A glutamate on one of the target's strands stands out at this site, because the starting binder meets it with salt bridges from a pair of arginines. The target is a single-stranded DNA-binding protein with a BPT7 domain, possibly shown here only in part, and the binder is a helical minibinder of 84 residues. All structures and binding effects below are computed, and none is measured.

Target sequence: MRNKIFTTPKGVAWYPHLRTPETFEGSEIGYTIKVMFDTETALKFQQHLEAELEKAKAAFPGKNFKNPFLGASEDNDGNLMFKFKANTSFKTKAGDIIHRTIPIYDSTGKPLDEKADIGTGSVVRVAYSIFPYYKSAQTNGLSLRLEAVQVIEYKAPYSKDAESYGFGTEEGGYVADEDNNSDLFPPDEVAADEGADF

Starting binder: SEMEELEAYKERLQEELEEVKKEFKETVKKLKEAQAAEEDGDSEIVSYLKGIRERLMNQIRLLKRLIRLIDELMKKEEEEEANQ

Predicted starting complex, target first:
Amino acid sequence: MRNKIFTTPKGVAWYPHLRTPETFEGSEIGYTIKVMFDTETALKFQQHLEAELEKAKAAFPGKNFKNPFLGASEDNDGNLMFKFKANTSFKTKAGDIIHRTIPIYDSTGKPLDEKADIGTGSVVRVAYSIFPYYKSAQTNGLSLRLEAVQVIEYKAPYSKDAESYGFGTEEGGYVADEDNNSDLFPPDEVAADEGADF
Amino acid sequence: SEMEELEAYKERLQEELEEVKKEFKETVKKLKEAQAAEEDGDSEIVSYLKGIRERLMNQIRLLKRLIRLIDELMKKEEEEEANQ
Repeated sequence: MRNKIFTTPKGVAWYPHLRTPETFEGSEIGYTIKVMFDTETALKFQQHLEAELEKAKAAFPGKNFKNPFLGASEDNDGNLMFKFKANTSFKTKAGDIIHRTIPIYDSTGKPLDEKADIGTGSVVRVAYSIFPYYKSAQTNGLSLRLEAVQVIEYKAPYSKDAESYGFGTEEGGYVADEDNNSDLFPPDEVAADEGADF
Repeated sequence: SEMEELEAYKERLQEELEEVKKEFKETVKKLKEAQAAEEDGDSEIVSYLKGIRERLMNQIRLLKRLIRLIDELMKKEEEEEANQ
């Protein structure tokens, strides 16, 4: 059975981990993003996942999907979120480790740089695939694999940007050693001493 | 109608919520029995049951949230009908 790629409606990104993987208690979770929709969209999306689970049950004859997990959860404030996840790497049959990169596209479908990142509050669509699983009657449902993200409205990453904290530039303050920061100190393009000699 | 579809979905979720609540109570009982029977080497079954308890609790929260969202939509539909 081929895995179909789905695309979410527009929603608000919540704590995206598209470049630095999410961790929990020291263990790596993977690349993740949670998406929040308005009420009607959230209910339709939940029903869509329920329908996909019903289709998937044909591959699990005799299995009782008692309390399936469909990718939805609540945050600490009770907001309904849908979580998408990809492992940061996988092994080939030859034993090689291939590292994943989550593609990010702009609103016109053009890819962003591999180092580009987005923050909470960005309006996005998420491309994902659905993987049904059944470990037991108590542990079953759908895994939503994160495939790509399209950014419709951009918000800067919250935790990594001094500007997002409101920090500005202070004159005469401490400046860290940035020997490899070529953007602040471009190479001297003038080799005028050579040209002057002749 | 959309209202009838929302009411049917809510009723199904309420039935599922009651089933999940029953399973949660059974899991808590089994967890207490496993903890009380503790001697050498029972930590694996206790850890398993704790995982099931957490999953069921999250499912209960989700079902309650979905039911609340349906109630929000039903109230909006009633208000729109009253204003027409």

That glutamate is the target's E74, and its partners are the binder's R65 and R68. The site also includes a helical stretch of the target from T39 to E50 and loops around N67 and Q138. Each mutant is made from the current lead, initially the starting binder, and compared with it.

The binder's L69, in helix 2, packs against the target's T39 and L43. If L69M were adopted, would it be worth keeping?

Result: Yes, predicted binding improves greatly, and this mutant becomes the current lead. M69 keeps those contacts and also reaches the target's L80. Methionine's longer, flexible side chain probably fills this hydrophobic patch better than branched leucine does.

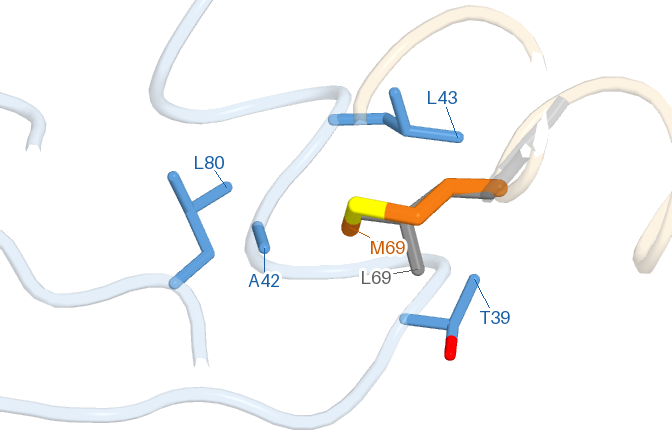
L69M beside the target's T39, A42, L43 and L80, with the old side chain gray, the new one orange and the target's residues blue. In every panel, a dashed line is a polar contact in that particular model; a bond that most other predictions lack is treated as absent in the text.

In helix 1, the binder's E23 packs and forms a salt bridge with the target's K66, and hydrogen bonds to its N67. How would E23D affect complex formation?

Result: Complex formation is predicted to be essentially unaffected, so the lead stays. D23 loses the packing and hydrogen bond but keeps the salt bridge, suggesting that charge matters more here than length.

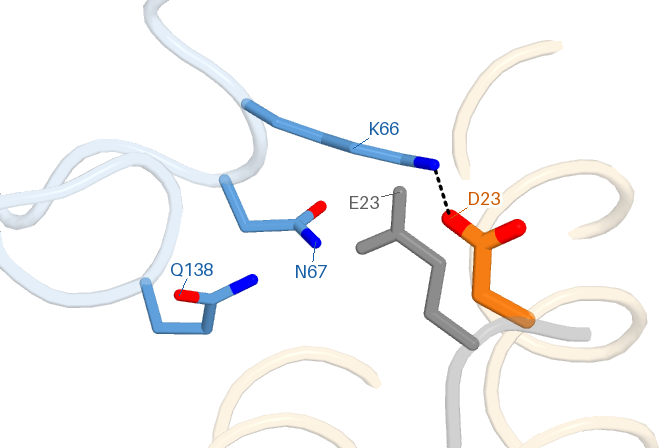
E23D near the target's K66, N67 and Q138.

The binder's Y9, in helix 1, lies against the target's Q47 and E50 and hydrogen bonds to E50. True or false: with Y9E, the binder is expected to bind less well than the current lead?

Result: True, predicted binding is far weaker, and the mutation is dropped. No reliable bound arrangement emerges. Losing the ring while placing a negative charge beside the target's E50 is a plausible cause.

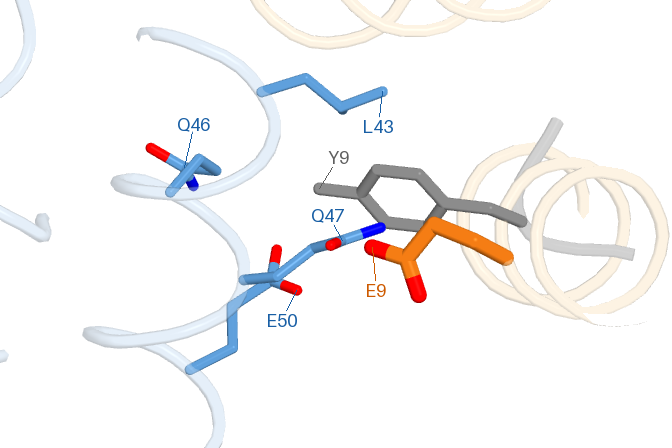
Y9E with the target's L43, Q46, Q47 and E50.

The binder's L56, in helix 2, only grazes the target's N67 and Q138. Would L56Y be worth adopting?

Result: Not especially; predicted binding barely changes, and L56 stays. Y56 packs on the target's Q138, the binder's E19 pairs with the target's K66, and the binder's Q59 hydrogen bonds to the target's backbone at N67. Meanwhile, the binder's R65 loses its salt bridge to the target's E74 and its packing on G78. Gains and losses may cancel.

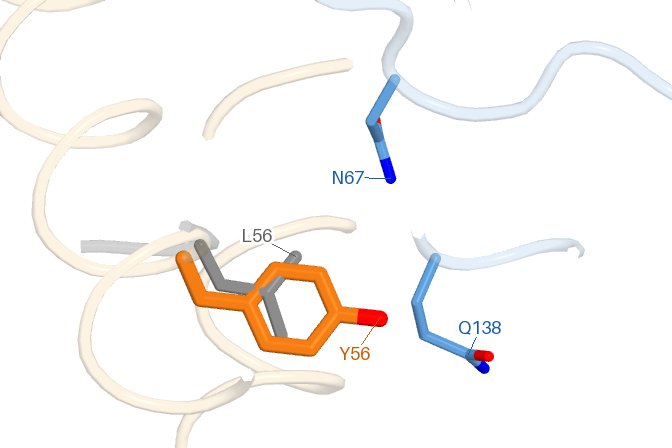
L56Y beside the target's N67 and Q138.

The binder's M69 rests on the target's T39, L43 and L80. What would you predict for complex formation with M69H?

Result: Complex formation is predicted to be strongly disfavoured, and M69 is retained. The mutant cannot be placed on the target with confidence. A rigid, polar ring probably suits this patch poorly compared with a pliable, nonpolar chain.

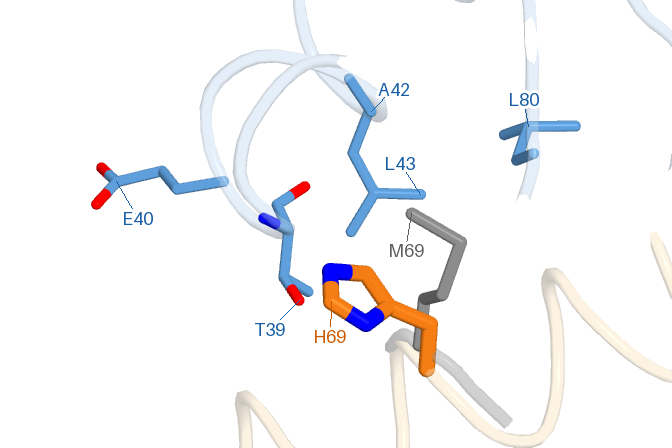
M69H, laid onto the earlier design's pose, with the target's T39, E40, A42, L43 and L80.

Near the start of helix 1, the binder's E2 sits close to the target's E40, which carries the same charge. True or false: E2D leaves the binder with weaker predicted binding than the lead?

Result: False; it is predicted to bind about as well, and the lead is unchanged. The shorter D2 has no lasting contact with the target, and the binder's R65 again loses its salt bridge and its packing on the target's G78. Any repulsion relieved seems minor.

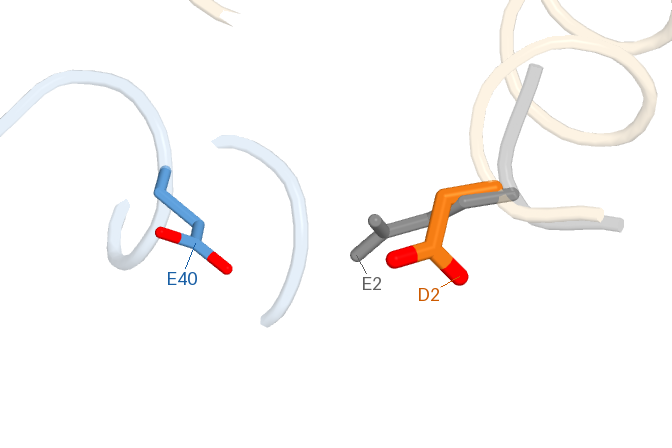
E2D near the target's E40.

The binder's L73, in helix 2, covers the target's T39, E40 and L43. If L73G were adopted, would binding benefit?

Result: No, predicted binding declines sharply, so L73 stays. G73 makes no steady contact, the binder's R61 and R65 lose their salt bridges to the target's E74, and R65 also leaves the target's G78. Glycine probably leaves this surface uncovered, and it may loosen the helix too.

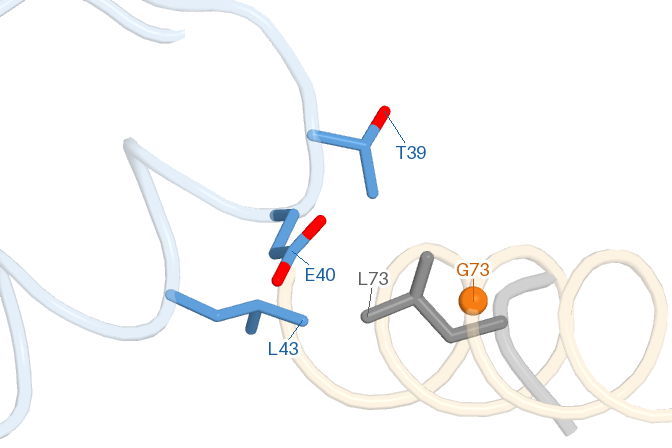
L73G opposite the target's T39, E40 and L43.

The binder's R12, in helix 1, forms a salt bridge with the target's E50, while its M69 contacts the target's T39, L43 and L80. How would complex formation respond to R12I/M69L?

Result: The complex is predicted to be much less favoured, and neither mutation is kept. No dependable pose is found. Isoleucine cannot form the salt bridge, but M69L also undoes a large predicted gain, so the cost of R12I alone is unclear.

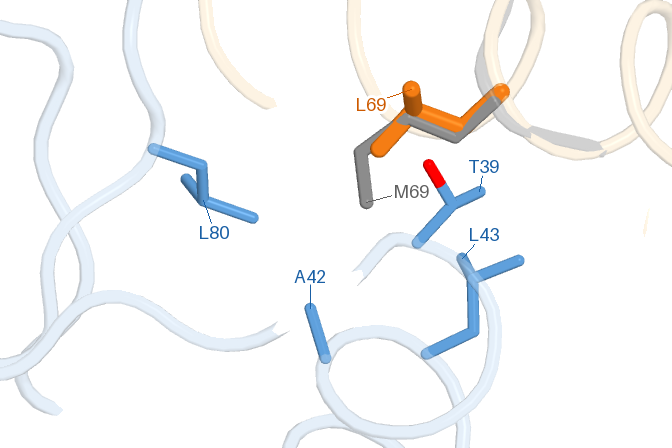
M69L from R12I/M69L, laid onto the earlier design's pose, with the target's T39, A42, L43 and L80.

The binder's L56 still just brushes the target's N67 and Q138. True or false: with L56W, modelled binding falls short of the current lead's?

Result: False; modelled binding is about equal, and the lead stands. W56 packs on both residues, while the binder's R65 gives up its salt bridge and its packing on the target's G78. As with tyrosine, a large ring fits without apparent benefit, perhaps because these polar loops offer little hydrophobic surface.

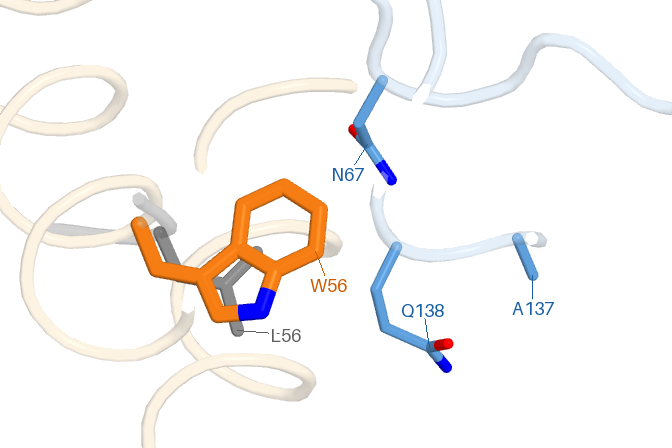
L56W beside the target's N67, A137 and Q138.

The binder's I52, in helix 2, leans on the target's Q138, and its M69 sits over the target's T39, L43 and L80. Would I52E/M69L be worth keeping?

Result: No, predicted binding drops steeply, and both mutations are set aside. The model gives no trustworthy placement. A charge at position 52 may disrupt packing, but the return to L69 could account for much of the decline.

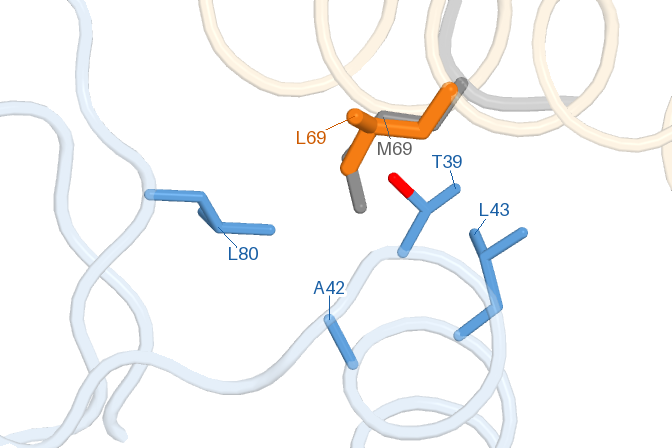
M69L from I52E/M69L, with the target's T39, A42, L43 and L80.

The binder's E23 pairs with the target's K66 and hydrogen bonds to its N67. What would E23K do to complex formation?

Result: Complex formation is predicted to be disfavoured, so E23 remains. K23 has only a glancing contact with the target's N67, and the salt bridge to K66 is gone, as is the one from the binder's R65. Since aspartate is tolerated, the likely problem is a positive charge facing the target's lysine.

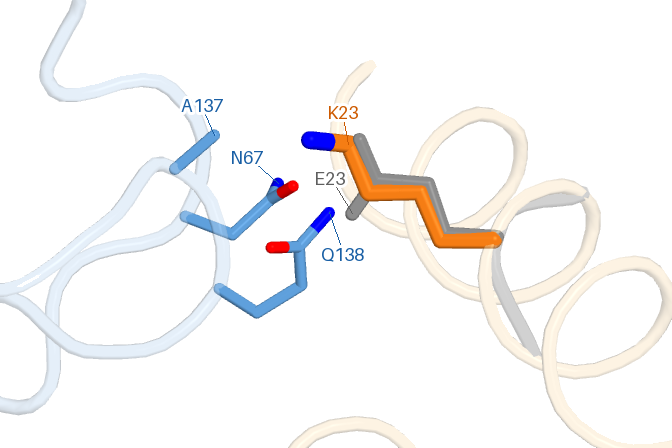
E23K, with the old binder laid onto the new pose, near the target's N67, A137 and Q138.

The binder's L73 packs on the target's T39, E40 and L43. True or false: L73M is expected to bind less well than the lead?

Result: False; expected binding is much the same, and the lead keeps L73. M73 touches the target's T39 and E40 but not L43, and the binder's R61 loses its salt bridge. Set beside glycine, this suggests that the position needs nonpolar bulk, with some freedom of shape.

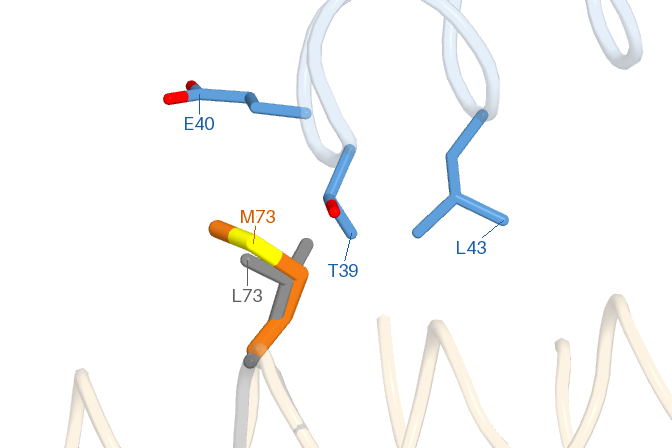
L73M against the target's T39, E40 and L43.

The binder's Y9 contacts the target's Q47 and E50, and its L66, in helix 2, packs on the target's Q46. If Y9F/L66I were adopted, would binding gain?

Result: No, predicted binding is far poorer, and the pair is discarded. The bound pose becomes uncertain. Phenylalanine lacks the hydroxyl that bonds to the target's E50, and isoleucine branches closer to the backbone than leucine. Either change, or both, could be responsible.

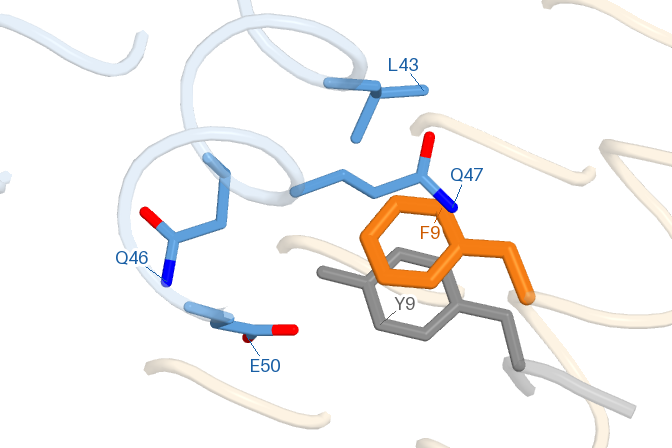
Y9F from Y9F/L66I, with the target's L43, Q46, Q47 and E50.

The binder's L63 and E79, both in helix 2, make no steady contact with the target. How would complex formation fare with L63K/E79V?

Result: Complex formation is predicted to be favoured, and this mutant becomes the current lead. K63 only skims the target's N67, V79 stays clear of the target, and the binder's R61 and R65 lose their salt bridges to the target's E74. These contacts do not explain the gain, and neither mutation can be credited alone.

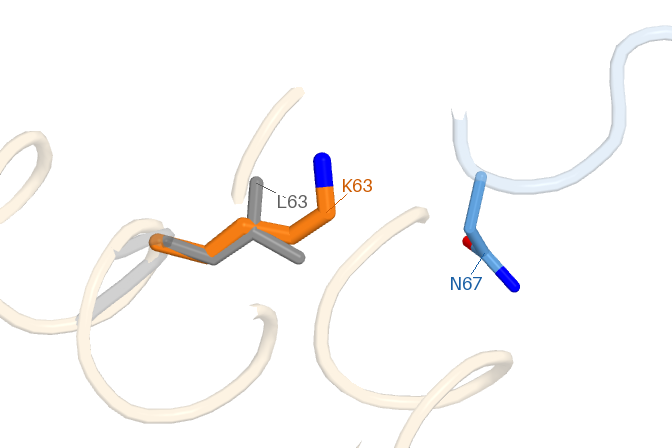
L63K from L63K/E79V, near the target's N67.

The binder's L62, in helix 2, packs on the target's A72. True or false: with L62V, predicted binding no longer matches the current lead's strength and becomes weaker?

Result: False; it is predicted to bind better, and V62 is carried forward. Valine touches the target's A72, S73 and L80. The binder's N58 now packs on the target's S73 and hydrogen bonds to the backbone of A72, and the binder's R55 bonds to the target's Y133, although the binder's R65 stops packing on E74. The smaller side chain may let the helix settle closer to the target's strands.

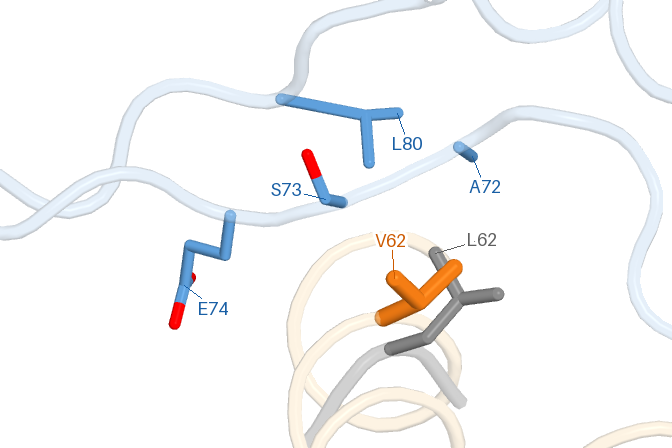
L62V with the target's A72, S73, E74 and L80.

The binder's V20, in helix 1, rests against the target's N67. Would V20T be worth adopting?

Result: Not especially; predicted binding hardly moves, so V20 stays. T20 keeps the packing and adds a hydrogen bond to the target's N67, on which the binder's L56 now packs too. The new bond may merely replace one made with water.

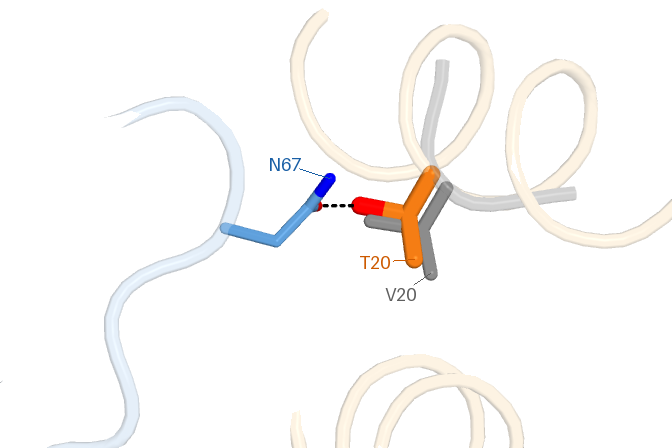
V20T beside the target's N67.

The best design overall is L62V/L63K/L69M/E79V, which has a confidently modelled interface and is predicted to bind far better than the starting binder.

Final binder: SEMEELEAYKERLQEELEEVKKEFKETVKKLKEAQAAEEDGDSEIVSYLKGIRERLMNQIRVKKRLIRMIDELMKKEEVEEANQ

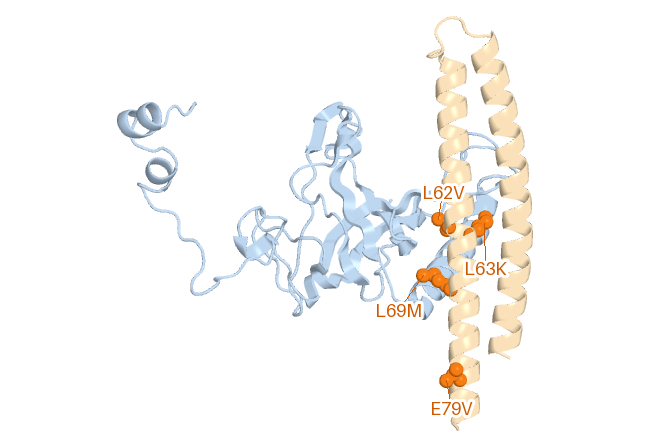
The final complex, with the target pale blue, the binder pale orange and the side chains that differ from the start as orange spheres.

For this target, the predictions favour close nonpolar packing around its L43 and L80. On the binder, that means flexible methionine at 69, compact valine at 62, and leucine or methionine at 73, with L66 and I70 alongside. They also favour keeping the binder's Y9 and R12 opposite the target's E50 and its I52 against Q138, although R12, I52 and L66 are never changed alone. An acidic side chain suits binder position 23, and K63 and V79 help as a pair for reasons unknown.

The target's E74 keeps its salt bridge with the binder's R68, while those from R61 and R65 appear dispensable. Aromatic bulk at binder position 56 and a hydroxyl at 20 bring no predicted gain. The substitutions the predictions argue against are glutamate at 9, lysine at 23, histidine or a return to leucine at 69, and glycine at 73.